Client: How does a small helical binder grip a surface that mixes a few oily side chains with charges, amides and exposed backbone? My target is an HTH marR-type domain-containing protein from Vagococcus.

Target sequence: MMTGRQVNQVFYQVKILEQQIAKIFEERVGISLSRYKLLLILQEKGPCLHSTLKEEMQIDQGAITRHLKVLENEGHVLRQRNPKNNREVFVELTNTAKNKLIACEHKHQQFEALLGTYVDETDLTNLSGLLESLTSALKAIEEK

Starting minibinder, 63 residues: GPRLTRLQRLRREARNLARIIRNQAEAPGAPERDREYAKQERRDVLAAIAQAEADGDDTLDDD

Here is the predicted structure of the unmutated complex.
């Protein structure tokens, strides 16, 4: 069993890192990480049901609704209501969003290059594996 | 905009679903569940249009 000090330190570091990533990603790329992922899903899959996007994003209903509202207000998505089910809507990219994605992908590549001057690719790969192990462990504990 | 009759609203919805189905067909990763849902919804709307035309129903349909 690892010490309680190590566990608390890691959880706090992950919490702080998430906040830093969210802030700097949007500053450098021009869109939040979550909304960027949403636009990429729609680019790959075409018009999707709201429920499909929730599943792909693995976030709660309130979070996906807020992201889609922001994107709709910015003119990046269109929502088509399903008259048989008010809660199921189709979501699709606008042409404005396709152009936004091109710009964001360019900035994302520049950010990745910059990050690479500070962080070794091997260390990022190792970190990813450790994060997967932690995520799997927490998920297993939650299911008990 | 101007208020639509029920038949005008149904026709607009059918056009929108046709566009959605077309765009799904052009997407490399379109999920089959979402495609089938859009196709079924369009079939239902077209049936409703046919029924409204047969009944002569063009009443105003406002939310």
């Amino acid at each position: 069993m690892m010490t309680g000090r190590q566990v608390n330190q890691v959880f706090y570091q992950v919490k702080i890192l998430e906040q830093q990533i969210a802030k700097i990603f949007e500053e450098r790329v021009g869109i939040s990480l979550s909304r960027y992922k949403l636009l990429l899903i729609l680019q790959e899959k075409g018009p999707c049901l709201h429920s499909t996007l929730k599943e792909e994003m693995q976030i709660d209903q309130g979070a996906i609704t807020r992201h889609l509202k922001v994107l709709e207000n910015e003119g990046h998505v269109l929502r088509q209501r399903n008259p048989k089910n008010n809660r199921e809507v189709f979501v699709e990219l606008t042409n404005t969003a396709k152009n936004k994605l091109i710009a964001c992908e360019h900035k994302h590549q520049q950010f990745e290059a910059l990050l690479g001057t500070y962080v070794d690719e091997t260390d990022l790969t190792n970190l990813s594996g450790l994060l997967e192990s932690l995520t799997s462990a927490l998920k297993a504990i939650e299911e008990k | 905009g101007p208020r639509l009759t029920r038949l005008q609203r149904l026709r607009r919805e059918a056009r929108n679903l046709a566009r959605i189905i077309r765009n799904q067909a052009e997407a490399p990763g379109a999920p089959e569940r979402d495609r089938e849902y859009a196709k079924q919804e369009r079939r239902d709307v077209l049936a409703a249009i046919a029924q409204a035309e047969a009944d002569g129903d063009d009443t105003l349909d406002d939310d």

Consultant: It must cover the target's P47, L49 and F90 while accommodating polar neighbours such as T52, Q80 and E92. It approaches with two helices and their connecting loop. All structures and binding effects here are computed, not measured. Each mutant alters the binder and is compared with the incumbent, the best design so far.

Client: Does I20E reduce affinity for the target?

Consultant: Yes, predicted affinity falls sharply. Binder I20, on the first helix, rests against target P47, Q80 and F90. The mutant has no reliable placement, probably because burying a carboxylate against proline and phenylalanine is costly.

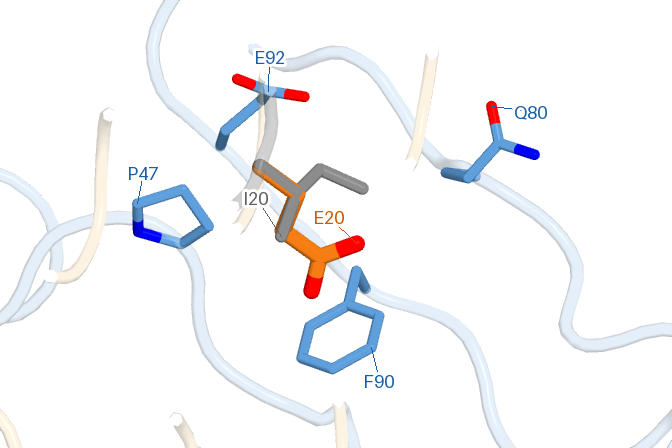
I20E overlaid on the earlier pose near target P47, Q80 and F90, with the old side chain gray, the new orange and target residues blue. Dashes in these pictures mark polar contacts in a single prediction; a bond that most other predictions lack is treated as absent in the text.

Client: Is R19A/A27E/A30V/D34E neutral for binding?

Consultant: No, it is predicted to be very detrimental, leaving the pose uncertain. Alanine cannot keep binder R19's salt bridge to target E92. The loop beside target K45 also changes, as does binder D34, which hydrogen-bonds to target T52 and the L49 backbone. No single replacement can be blamed.

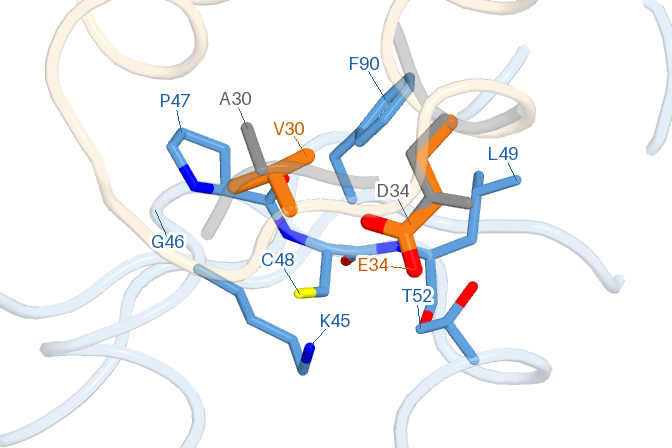
D34E and A30V overlaid on the earlier pose near target K45, L49 and T52.

Client: Does A30V alone retain, exceed or fall short of the incumbent's binding?

Consultant: It falls short in the prediction, with no dependable pose. Binder A30 only grazes target E44 and K45, so contacts explain little. A branched side chain may suit this loop poorly.

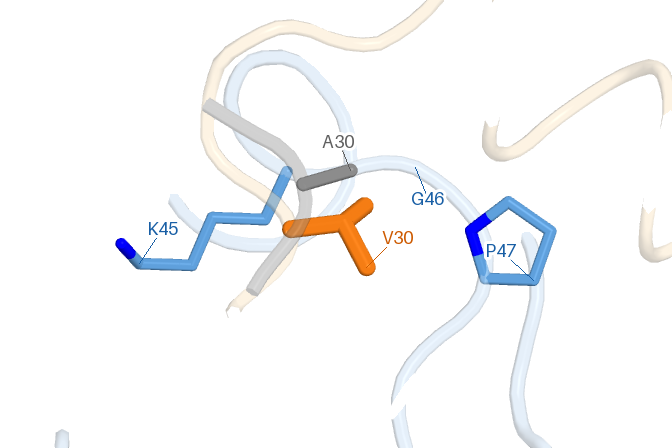
A30V overlaid on the earlier pose near target K45, G46 and P47.

Client: Does E13Y/N16Q/R19Y/A30D make the association less stable?

Consultant: Yes, the modelled association is far less stable, and its geometry is unclear. The original first-helix residues meet target P83, hydrogen-bond to target Q80 and pair with target E92, respectively. All change along with the loop, so the cause is unresolved.

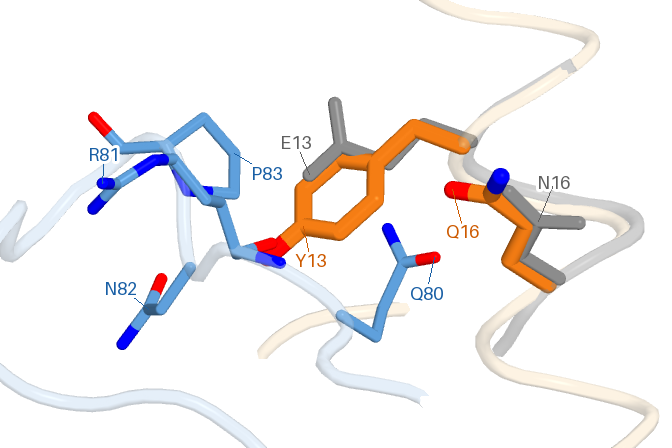
E13Y and N16Q overlaid on the earlier pose near target Q80 and P83.

Client: Does A30S strengthen binding?

Consultant: Yes, it strengthens predicted binding and becomes the incumbent. Serine brushes target E44 and K45 just as alanine does, so contacts don't account for the gain. Perhaps a small polar residue favors the loop's shape.

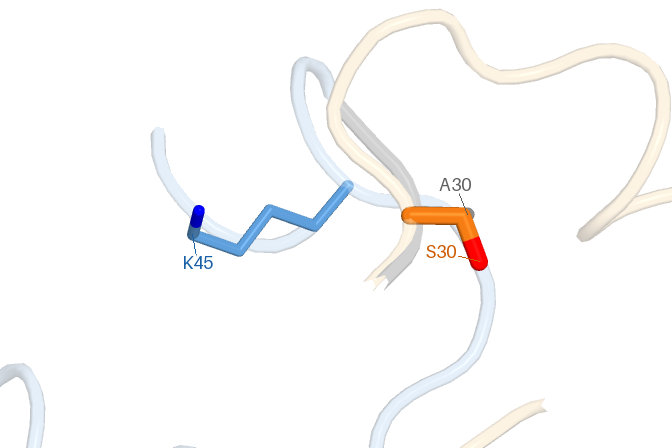
A30S beside target K45.

Client: How does R19Y/Q24V/G29R/P31D stack up against the incumbent?

Consultant: Far behind in predicted binding, without a trustworthy pose. It removes the arginine paired with target E92 and the glutamine bonded to the target's P47 backbone. It also replaces binder G29, whose backbone bonds to that of target E44, and binder P31, which leans on target K45. Glycine and proline shape loops, so altered conformation could contribute.

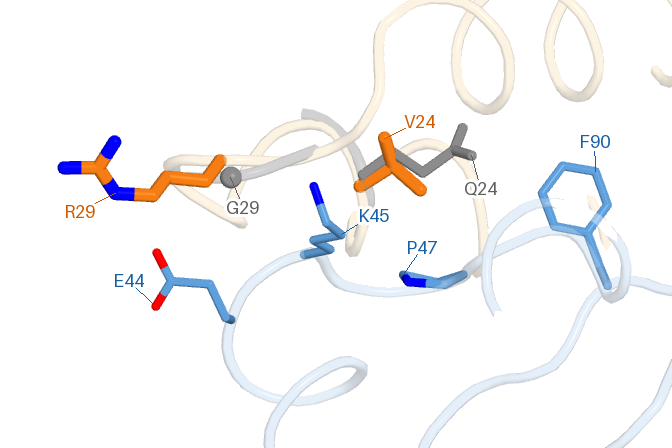
G29R and Q24V near target E44, K45 and P47.

Client: Does L4M/R9K/R12Q/E13T reduce affinity?

Consultant: No, computed affinity increases, and this mutant takes over as incumbent. Binder positions 4, 9 and 12 make no lasting target contact before or after. The incumbent's E13 merely skims target R81, N82 and P83, whereas threonine settles against P83. That fit may help, but its share isn't isolated.

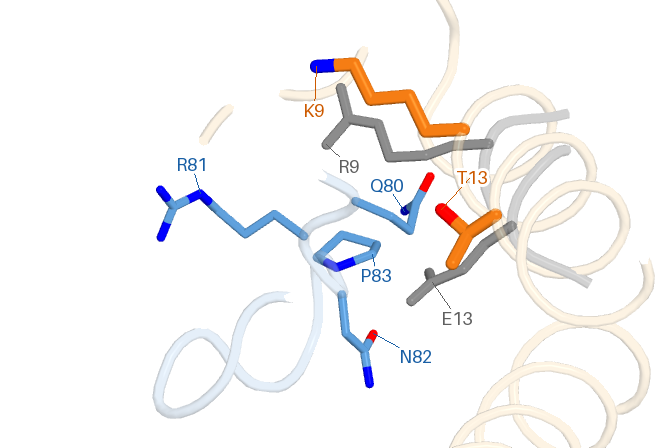
E13T and R9K with target Q80, R81, N82 and P83.

Client: Is E41D a neutral change?

Consultant: No, the predicted harm is large, and the binder loses its well-defined placement. Binder E41, on the second helix, lies against target N82 and hydrogen-bonds to it. Aspartate keeps the charge on a shorter arm, possibly leaving it poorly partnered near the interface.

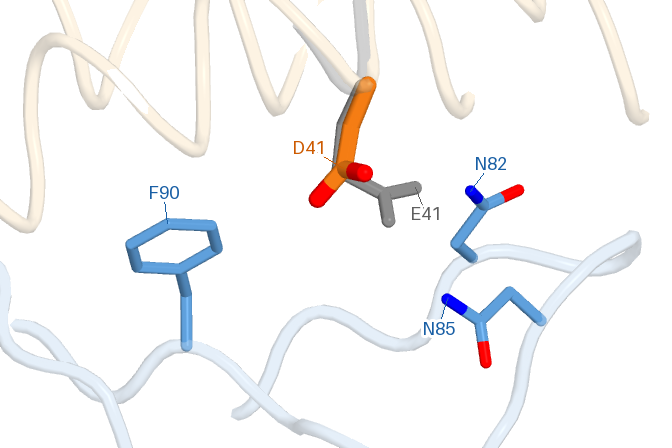
E41D overlaid on the earlier pose near target N82, N85 and F90.

Client: Does R6E/D34Y/A38V/A48F retain, exceed or fall short of the incumbent's binding?

Consultant: It is predicted to fall far short, with no convincing pose. Binder positions 6 and 48 lack stable target contacts. However, tyrosine replaces the aspartate bonded to target L49 and T52, and valine enlarges the alanine against target F90. Crowding is plausible, though the effects are inseparable.

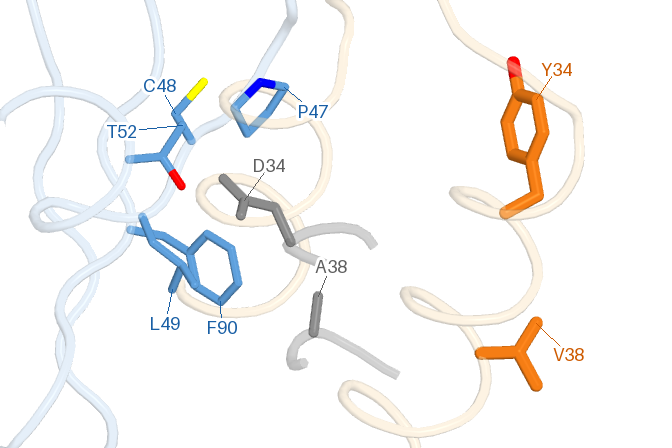
D34Y and A38V overlaid on the earlier pose near target L49, T52 and F90.

Client: Does I20V make the association less stable?

Consultant: Yes, much less stable in the model. Valine still meets target P47 and F90 but misses Q80, and binder E41 no longer nestles against target N82. Together with I20E, this suggests the spot needs both nonpolar character and isoleucine's reach.

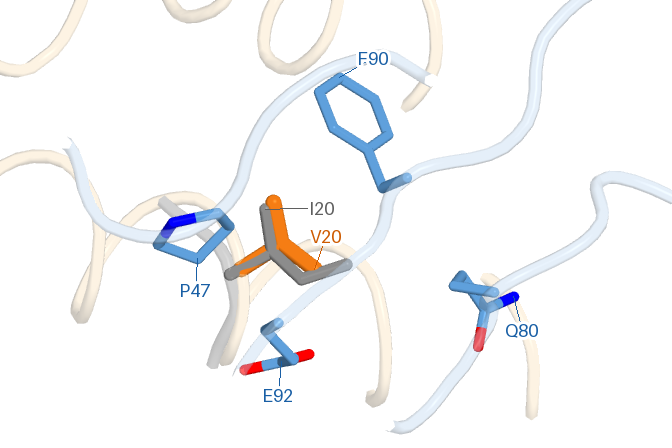
I20V among target P47, Q80 and F90.

Client: Does L10Y/T13R/L17F/E41D strengthen binding?

Consultant: No, predicted binding gets much weaker, and the pose is doubtful. Larger side chains replace binder L10 and T13 near target P83, and binder L17 against target F90. Since E41D is damaging alone, this says little about the others.

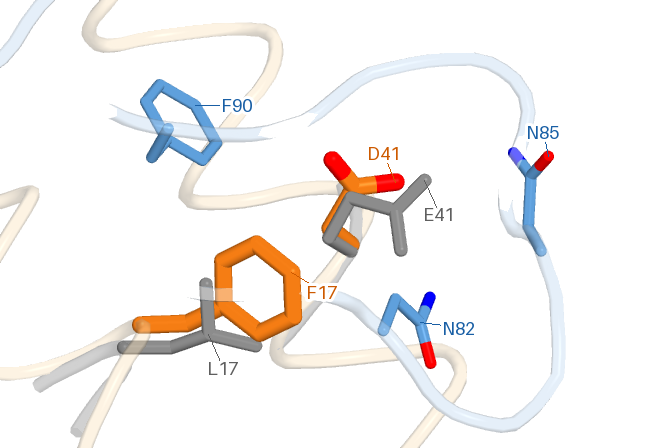
E41D and L17F overlaid on the earlier pose near target N82 and F90.

Client: How does N16L/A27R/Y37W/E41Q compare with the incumbent?

Consultant: Far behind, by prediction. Leucine still touches target Q80 but cannot hydrogen-bond to it. Tryptophan covers target L49, E88 and F90 yet loses tyrosine's bond to target N85. Arginine stays against target K45, and glutamine keeps the bond to target N82. Binder G29's backbone bond to target E44 also disappears. The lost hydrogen bonds may matter collectively.

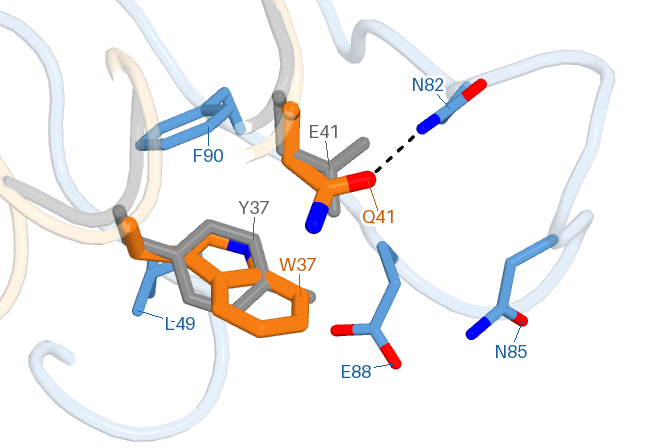
Y37W and E41Q near target L49, N82, N85 and F90.

Client: Does S30E reduce affinity?

Consultant: Yes, expected affinity drops steeply, and no clear pose emerges. Serine's light contact with target E44 and K45 hardly explains that. Since valine also does worse here than alanine or serine, the loop seems to prefer small residues.

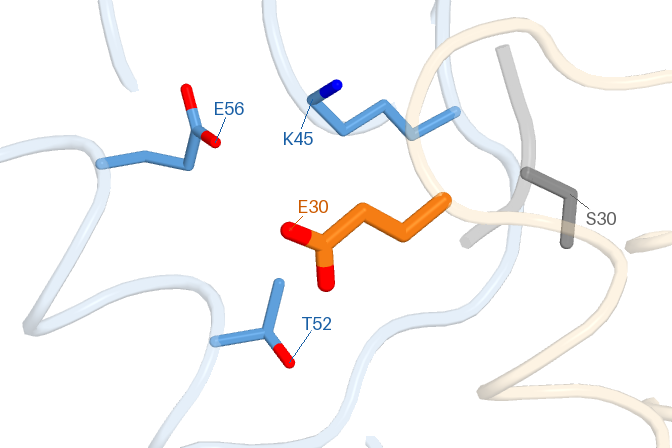
S30E overlaid on the earlier pose near target K45, T52 and E56.

Client: Is D34N neutral for binding?

Consultant: No, it is strongly detrimental in the prediction, with an unsettled pose. Binder D34, early in the second helix, hydrogen-bonds to target T52 and the L49 backbone. Asparagine is similar in size but uncharged, with a donor replacing an acceptor, so the carboxylate itself probably matters.

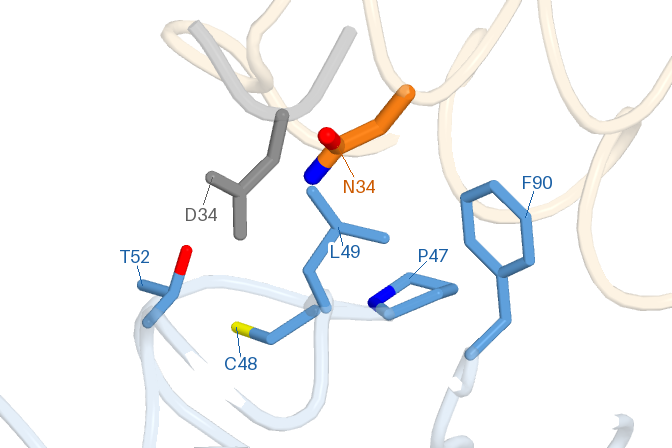
D34N near target L49 and T52.

Client: Does D34T retain, exceed or fall short of the incumbent's binding?

Consultant: Its computed binding falls far short. Threonine loses the contacts with target L49 and T52 and only grazes target P47. Binder N23 gains a hydrogen bond to target E92, apparently too little to replace aspartate's anchoring.

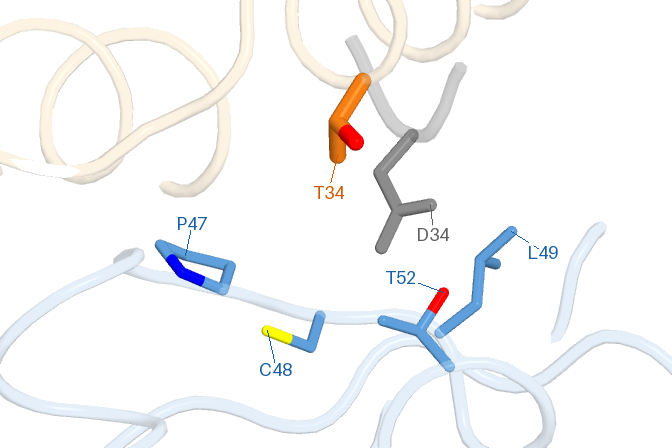
D34T near target P47, L49 and T52.

Client: Does E41V make the association less stable?

Consultant: No, the modelled association becomes more stable, and the replacement is kept. Valine gives up the hydrogen bond to target N82 but stays against it. Binder T13 and L17 now reach target Q80, and binder N23 bonds to target E92. Given E41D, that lost bond seems dispensable, and a compact nonpolar group may seat the helices better than either acid.

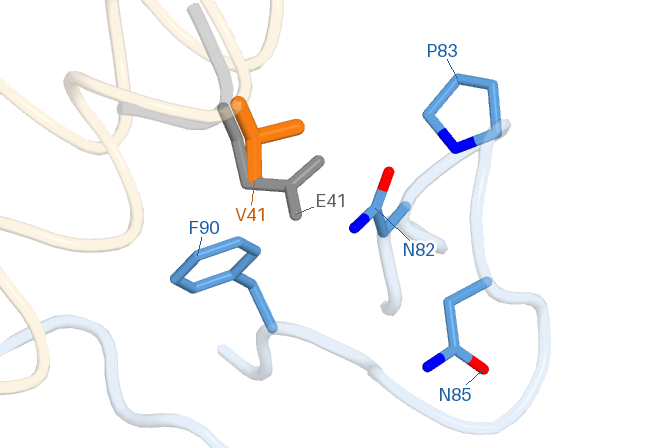
E41V near target N82, P83 and F90.

Client: Which design comes out best overall?

Consultant: The one carrying L4M/R9K/R12Q/E13T/A30S/E41V. Its predicted binding is far better than the starting design's, and its interface is modelled with confidence.

Final sequence: GPRMTRLQKLRQTARNLARIIRNQAEAPGSPERDREYAKQVRRDVLAAIAQAEADGDDTLDDD

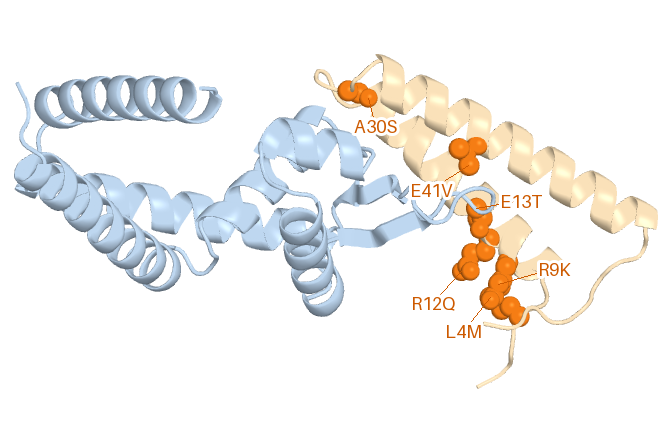
The final complex, with the target pale blue, the binder pale orange and side chains that differ from the start as orange spheres.

Client: What does this target want from a binder?

Consultant: The predictions favor isoleucine at binder position 20, spanning target P47, Q80 and F90, and aspartate at 34, bonding to target T52 and the L49 backbone. They also favor small serine at 30 and nonpolar valine at 41. Single replacements support all these choices.

Other roles rest on modelled contacts or combined replacements. Binder L17, Y37 and A38 surround target F90, while binder T13 and V45 meet target P83. Binder N16, N23, Q24 and the G29 backbone supply hydrogen bonds. Binder R19, R33 and D44 form salt bridges with target E92, E55 and K84, respectively.

The predictions argue against charging or shortening position 20, putting valine or glutamate at 30, replacing the aspartate at 34, or introducing one at 41. Even conservative replacements can be costly here.